Researcher: The target is a 4Fe-4S dicluster domain-containing protein: MASKYSFIIKVDEEKCKGCGLCIGFCPQGVLVISPRRNSKGYHPVEARFQEKCTGCLNCITICPDVAITIYRKISLDREKVKV

The starting antibody Fv is: VH: QVQLQQSGPGLVKPSGTLSLTCAVSGASISSPAWWSWVRQSPGRGLEWIGGINPLGNANYSPSLKSRVTMSVDQPKNQFSLHLTSVTAADTAVYYCARYDRLRQYWGQGTLVTVSS VL: DIQLTQSPSSLSVSVGDRVTITCRASQAIGNMLAWYQQKPGKAPKLLLYAASNLQSGVPSRFSGSGSGTDFTLTISSLQPEDFATYYCQHYSYTIFFGGGTKVEIK

Modelled complex:
Amino acid sequence: MASKYSFIIKVDEEKCKGCGLCIGFCPQGVLVISPRRNSKGYHPVEARFQEKCTGCLNCITICPDVAITIYRKISLDREKVKV
Amino acid sequence: QVQLQQSGPGLVKPSGTLSLTCAVSGASISSPAWWSWVRQSPGRGLEWIGGINPLGNANYSPSLKSRVTMSVDQPKNQFSLHLTSVTAADTAVYYCARYDRLRQYWGQGTLVTVSS
Amino acid sequence: DIQLTQSPSSLSVSVGDRVTITCRASQAIGNMLAWYQQKPGKAPKLLLYAASNLQSGVPSRFSGSGSGTDFTLTISSLQPEDFATYYCQHYSYTIFFGGGTKVEIK
């Protein structure tokens, strides 16, 4: 089984305030500001280009809202990558 | 508390290689952080050089990418900057920095002069 | 590459003055702009990120506004410790600093 995505970035859209730091620190360009608005009126980031993620952990490291989790896909399951 | 101590020669000959090291105390180099270098020339403002994460993945300023490499030395708890083929335009105060979310820790700065 | 142009390059002002510094990006960068303060012989200090968010410990007299290409840093009532050079910095896919604005005593 060949996985199209080795890593999956999940953004907690209610925690994210849309500061964009994770976008600037992602060397692969995975993250963008979404057009959606969360309950607090912010436009959270989204992982629009998941296929480009290499699992470098920069986005988790820089996020001031602690809104980002990365999972490593192994076969049919996925494993949360420790920060 | 986290402290960054810079070391390296303050004088480099033209066409040589500028090499600086940043020793980290109060945190492991393997901890989640962005390890960065920034310089400031006397007649110019601040210039971001690049950064490296604990896994060794680096991102470099486009203007310096062809001449710069960065590395992490986990046993020594240090990260380093190498800039090749230097000229007088590379004379600057060089800073290392650690970015942990919004917390920023900076080294003391090292003036590096490129002169014969 | 996205260029940042700061204006003015320097200001001569008095304590208590309202200070306004502008930063213009050559392309839209959303809110991905930070402001730094630097005093002579010291490393830069982060003041604001995401155009308008104050960093912890920064006095409320500092504020930021703008999005897209045009950004402003405002000091509502300048204090003696605010004489410094101020830099804008974008972090849209790469990191780039503006040329700086020196705020000095009149």

Modeller: All structures and outcomes here are computed predictions, not laboratory measurements.

Researcher: Numbering each chain sequentially, with H: for heavy, L: for light and no prefix for the target, what does H:L55R in CDR-H2 do?

Modeller: It ranks better and becomes the reference. Leucine rests against Cys56, whereas arginine reaches Leu57. That contact may help, though the positive charge ends up near the target's own Arg72.

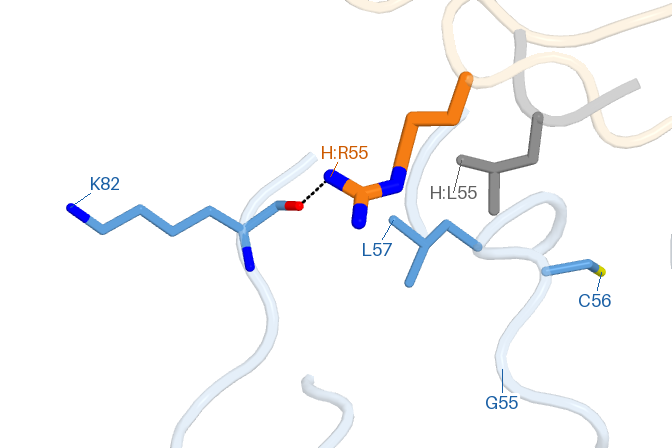
H:L55R near target Cys56 and Leu57, with the old side chain gray, the new one orange and target residues blue. Dashes in these pictures mark polar contacts in a single prediction; the description keeps to bonds found in a majority of the models.

Researcher: What about L:Y91L in CDR-L3?

Modeller: Predicted affinity is lower. Tyrosine hydrogen-bonds to the Cys19 backbone, lies against Gly20 and Leu21, and shares a main-chain hydrogen bond with Gly24. Leucine meets Phe25 instead, in a shifted pose where H:Asn53 also loses its hydrogen bonds.

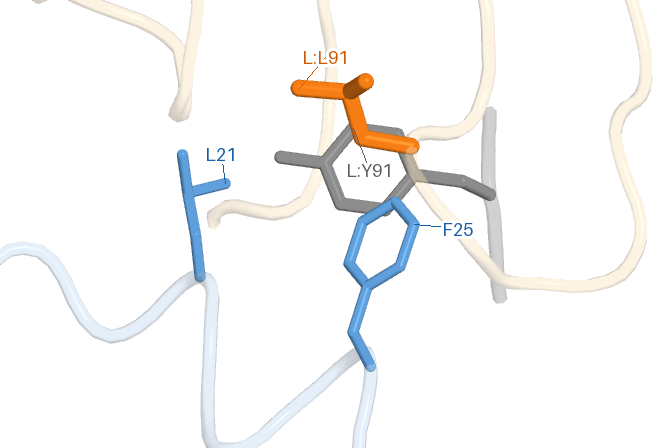
L:Y91L near target Leu21 and Phe25, with the old binder overlaid on the new pose.

Researcher: And H:L102M in CDR-H3 with L:Y93M in CDR-L3?

Modeller: This variant ranks far worse. H:Met102 keeps leucine's contact with Pro64, but L:Met93 only grazes Ile23, where the tyrosine was seated, and the pose shifts. Either mutation could be responsible.

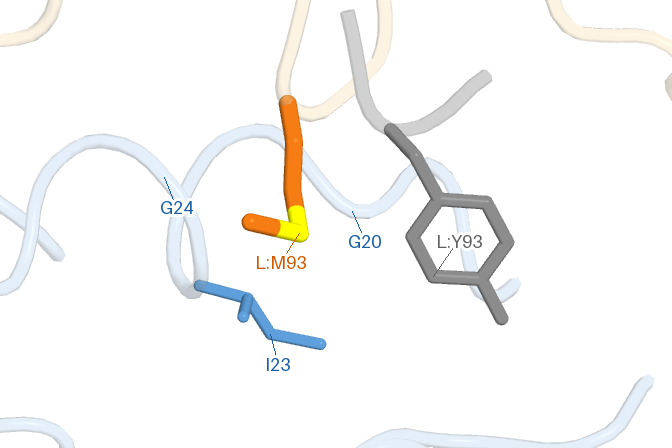
L:Y93M near target Ile23 and Gly24, with the old binder overlaid on the new pose.

Researcher: How does H:Y99D in CDR-H3 fare?

Modeller: It underperforms badly in silico. Tyrosine only brushes Phe25 and Ile62, yet with aspartate the antibody cannot be placed reliably. A charge beside those hydrophobic residues is probably costly.

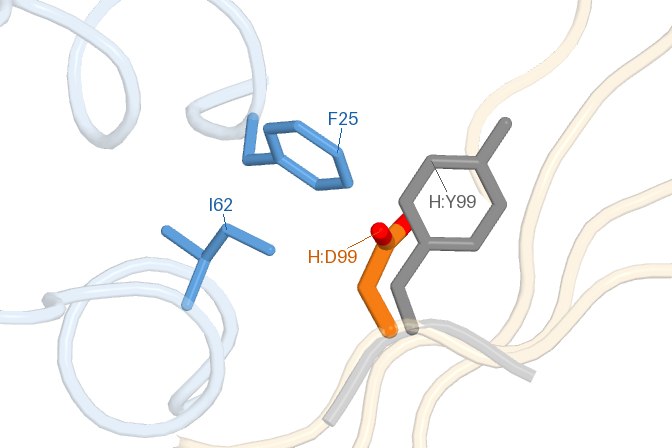
H:Y99D near target Phe25 and Ile62, with the variant overlaid on the earlier pose.

Researcher: What happens with L:A50Y in CDR-L2 plus L:Y93L?

Modeller: Predicted affinity is far lower. In the reference, L:Ala50 sits against Cys19 and L:Tyr93 against Ile23. The variant's placement is too uncertain for contacts to explain the drop.

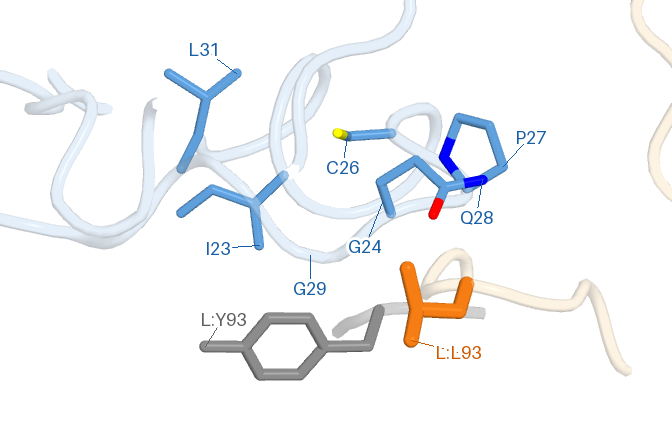
L:Y93L near target Ile23, Gly24 and Pro27.

Researcher: And H:L102Y with L:Y91F?

Modeller: The modelled interaction gets weaker. H:Tyr102 gives up Pro64. L:Phe91 retains the Gly20, Leu21 and Gly24 contacts but, lacking a hydroxyl, loses the bond to Cys19. Hydrogen bonds to Cys63 and Gly18 also disappear, so several losses may contribute.

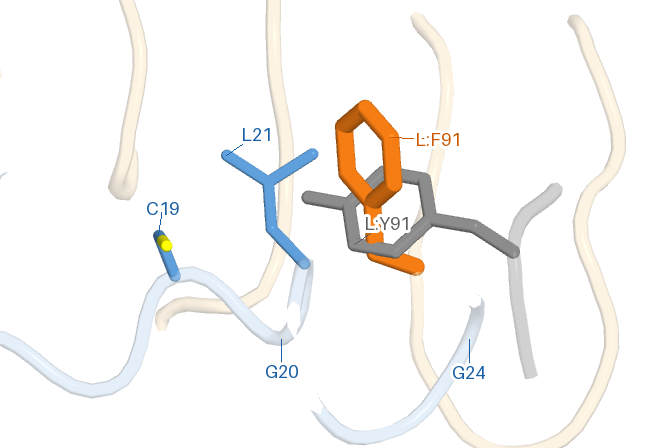
L:Y91F near target Cys19, Gly20, Leu21 and Gly24.

Researcher: What about H:W34Y in CDR-H1 with L:I95L in CDR-L3?

Modeller: The pair outperforms the reference in silico, and both mutations carry forward. H:Tyr34 touches Phe25 and Asn58 just as tryptophan does, and L:Leu95 keeps isoleucine's contact with Phe25. With partners unchanged, a better fit around Phe25 is only a guess.

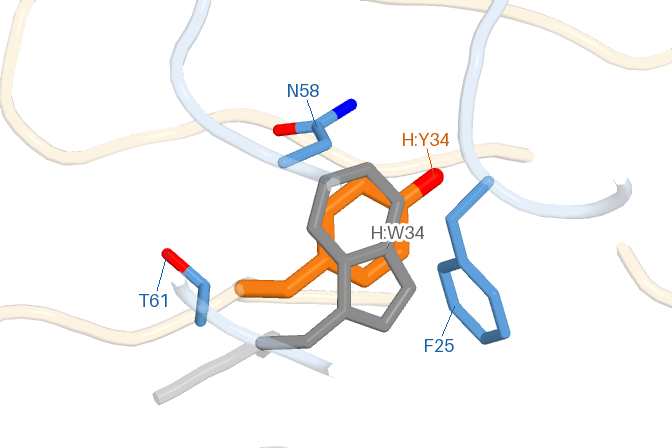
H:W34Y near target Phe25, Asn58 and Thr61.

Researcher: How about H:A33F in CDR-H1 with H:D100S in CDR-H3?

Modeller: It ranks far worse. Both original residues skim Thr61. Phenylalanine makes fuller contact there, while serine stays at the fringe of Thr61 and Ile62. However, L:Tyr91 loses its Gly24 bond and L:Leu95 leaves Phe25, suggesting a disturbed light-chain fit.

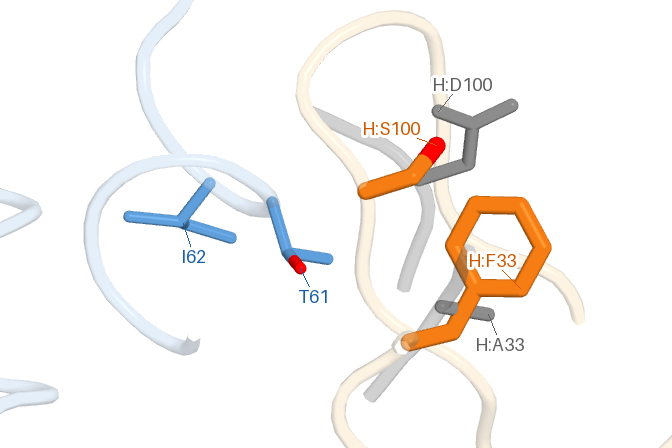
H:A33F and H:D100S near target Thr61 and Ile62.

Researcher: And H:P32V in CDR-H1 with L:S92H in CDR-L3?

Modeller: Predicted affinity is higher, making this the new reference. Valine touches Val83 as proline does, and neither L:Ser92 nor L:His92 engages the target consistently. The contacts do not explain the gain.

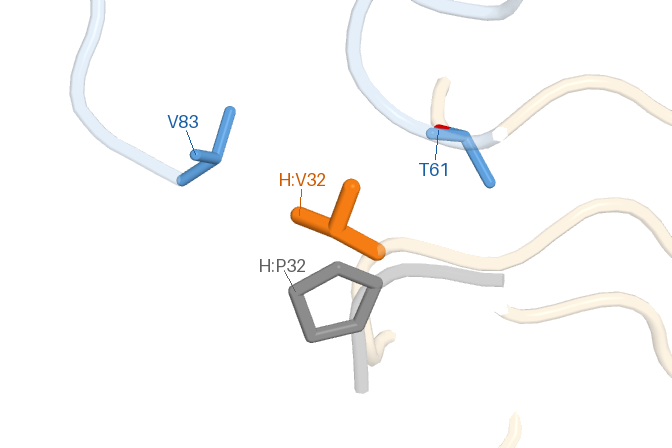
H:P32V near target Thr61 and Val83.

Researcher: What does H:A33E with L:L95F do?

Modeller: The modelled interaction gets much weaker. Glutamate, like alanine, hardly reaches Thr61, while phenylalanine adds Gly24 to the Phe25 contact. CDR-H2 contacts rearrange: H:Asn53 gains hydrogen bonds, but H:Pro54 loses Leu57 and Asn58. Neither mutation can be blamed alone.

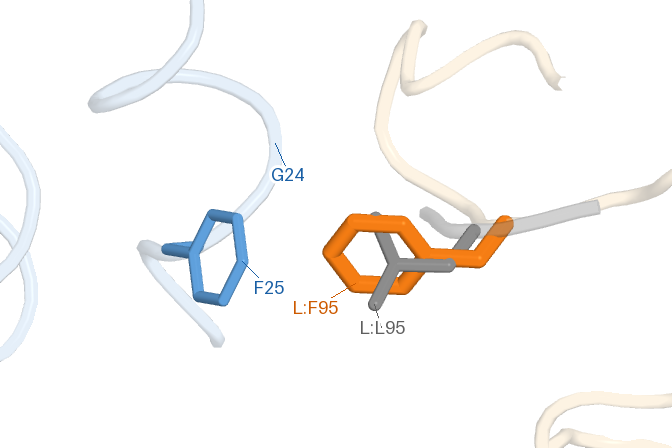
L:L95F near target Gly24 and Phe25.

Researcher: And H:L102E with L:Y93L?

Modeller: Together they are predicted to be very harmful. Glutamate loses Pro64, and L:Leu93 trades the Ile23 contact for a glancing one with Gly24. H:Tyr99 also leaves Ile62, and L:Leu95 leaves Phe25. Lost hydrophobic packing is a plausible cause.

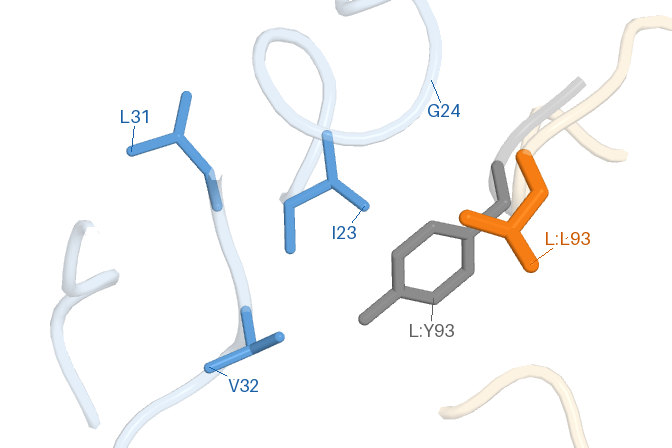
L:Y93L near target Ile23, Gly24, Leu31 and Val32.

Researcher: What about the reversion L:L95I?

Modeller: It ranks about the same, so leucine stays. Both isomers lie against Phe25. This suggests H:W34Y drives the earlier paired gain, although the background now differs.

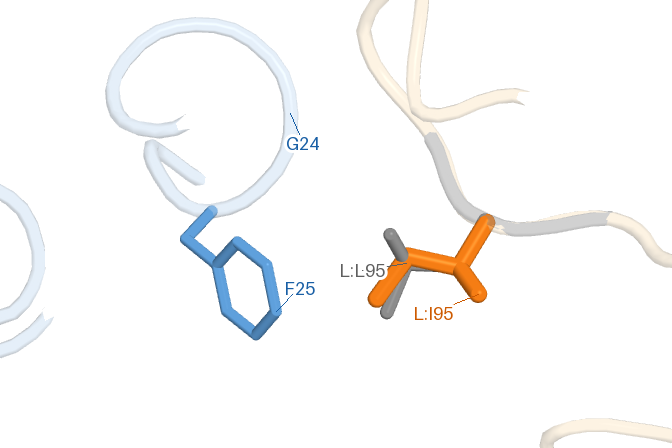
L:L95I near target Gly24 and Phe25.

Researcher: How does H:L102W fare?

Modeller: Predicted affinity is much lower. Tryptophan still meets Pro64, while L:Tyr49 gains Leu21 and H:Pro54 loses Asn58. These small changes hardly explain the drop, but leucine's compact, branched shape may suit the site better.

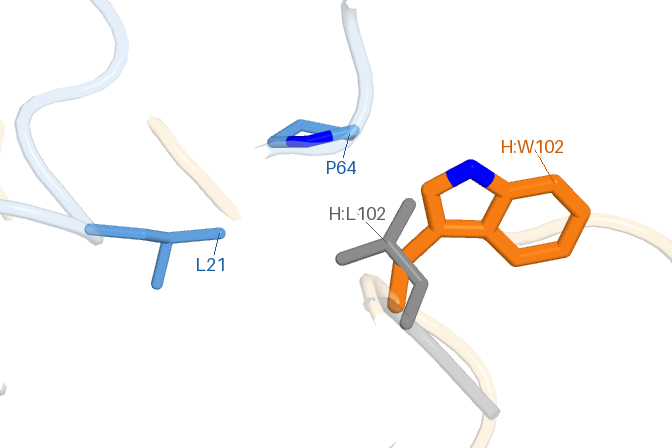
H:L102W near target Leu21 and Pro64.

Researcher: And H:R55A?

Modeller: It is predicted to be harmless but no better, so arginine stays. Arginine contacts Cys56 and Leu57 in this reference. Alanine keeps only Cys56 and adds a main-chain hydrogen bond to it, which may compensate. Arginine's charge and length thus appear dispensable.

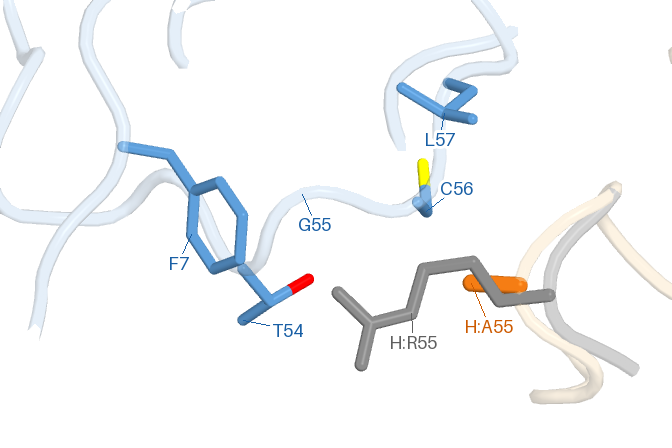
H:R55A near target Gly55, Cys56 and Leu57.

Researcher: What about H:R101W in CDR-H3 with L:N31Q in CDR-L1?

Modeller: This variant underperforms severely in silico. Arginine makes a main-chain hydrogen bond with Thr61 and lies along Ile62, Cys63 and Val66. Tryptophan instead meets Cys19 and Leu21 in a different pose, and L:Gln31 lacks asparagine's bond to the Gly18 backbone. Their effects cannot be separated.

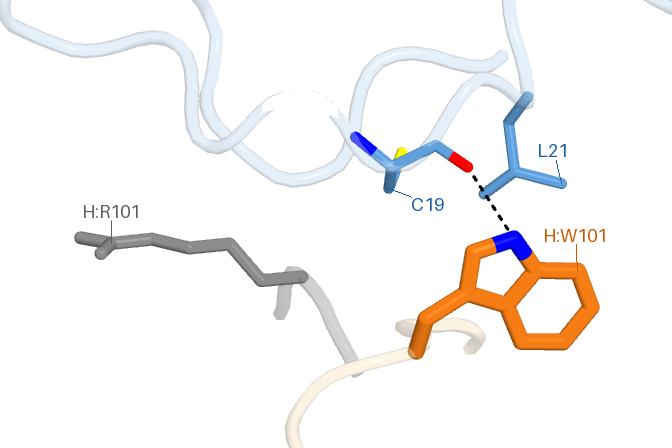
H:R101W near target Cys19 and Leu21, with the old binder overlaid on the new pose.

Researcher: And H:N59Y in CDR-H2 with L:Y93F?

Modeller: Predicted affinity is essentially unchanged, and the reference stands. H:Tyr59 touches Pro27 as asparagine does. L:Phe93 keeps Ile23 and adds Gly29 and Val32, suggesting that the ring matters more than the hydroxyl here.

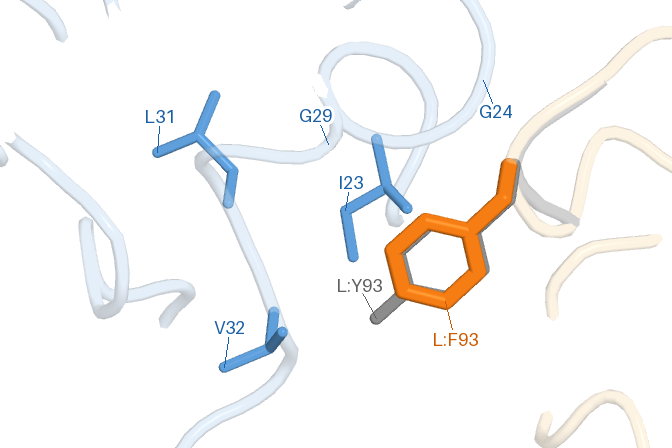
L:Y93F near target Ile23, Gly29 and Val32.

Researcher: What does L:Y91V do?

Modeller: It ranks far worse. Valine touches Leu21 and Ile62 but gives up Gly20 and tyrosine's hydrogen bonds to Cys19 and Gly24. H:Tyr99 also loses Phe25 and Ile62. As with leucine, an aliphatic side chain seems unable to replace the ring and hydroxyl.

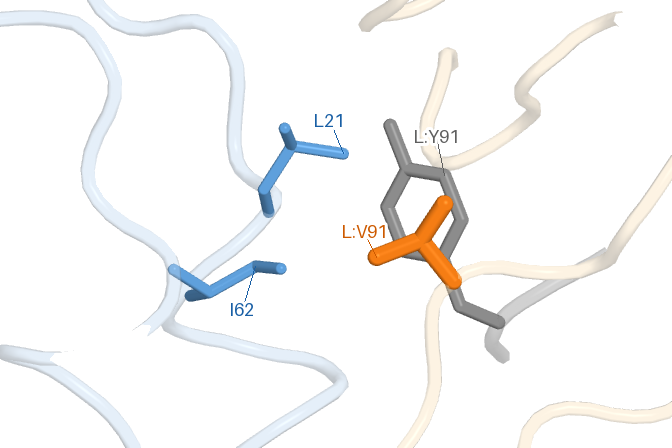
L:Y91V near target Leu21 and Ile62, with the old binder overlaid on the new pose.

Researcher: Which design is best overall?

Modeller: The one carrying H:P32V, H:W34Y, H:L55R, L:S92H and L:I95L. It ranks far better than the start, with a confidently predicted interface: VH: QVQLQQSGPGLVKPSGTLSLTCAVSGASISSVAYWSWVRQSPGRGLEWIGGINPRGNANYSPSLKSRVTMSVDQPKNQFSLHLTSVTAADTAVYYCARYDRLRQYWGQGTLVTVSS VL: DIQLTQSPSSLSVSVGDRVTITCRASQAIGNMLAWYQQKPGKAPKLLLYAASNLQSGVPSRFSGSGSGTDFTLTISSLQPEDFATYYCQHYHYTLFFGGGTKVEIK

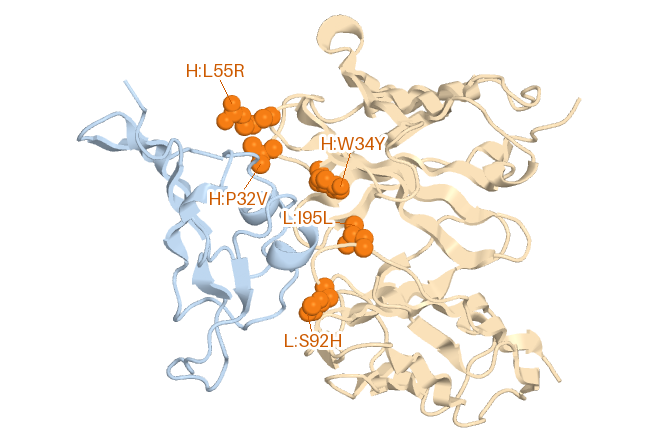
The final complex, with the target pale blue, the binder pale orange and side chains that differ from the start as orange spheres.

Researcher: So what does this target want from a binder?

Modeller: The predictions favor closely fitted hydrophobic contacts plus hydrogen bonds to the target's backbone. On the light chain, that means L:Tyr91 at Cys19 to Gly24, an aromatic ring like L:Tyr93 against Ile23, and L:Leu95 or isoleucine against Phe25. On the heavy chain, they favor H:Tyr34 and H:Tyr99 around Phe25, and H:Leu102 against Pro64.

H:Arg101 and L:Asn31 look worth keeping, as do H:Val32 and L:His92, though each pair is only assessed together. H:Arg55 tolerates alanine, and H:Asn59 appears to tolerate tyrosine.

The predictions disfavor aliphatic replacements for L:Tyr91, aspartate for H:Tyr99 and tryptophan for H:Leu102. Less certainly, since the evidence comes from paired mutations, they discourage other changes to H:Leu102, enlarging H:Ala33 or L:Ala50, and removing the ring of L:Tyr93.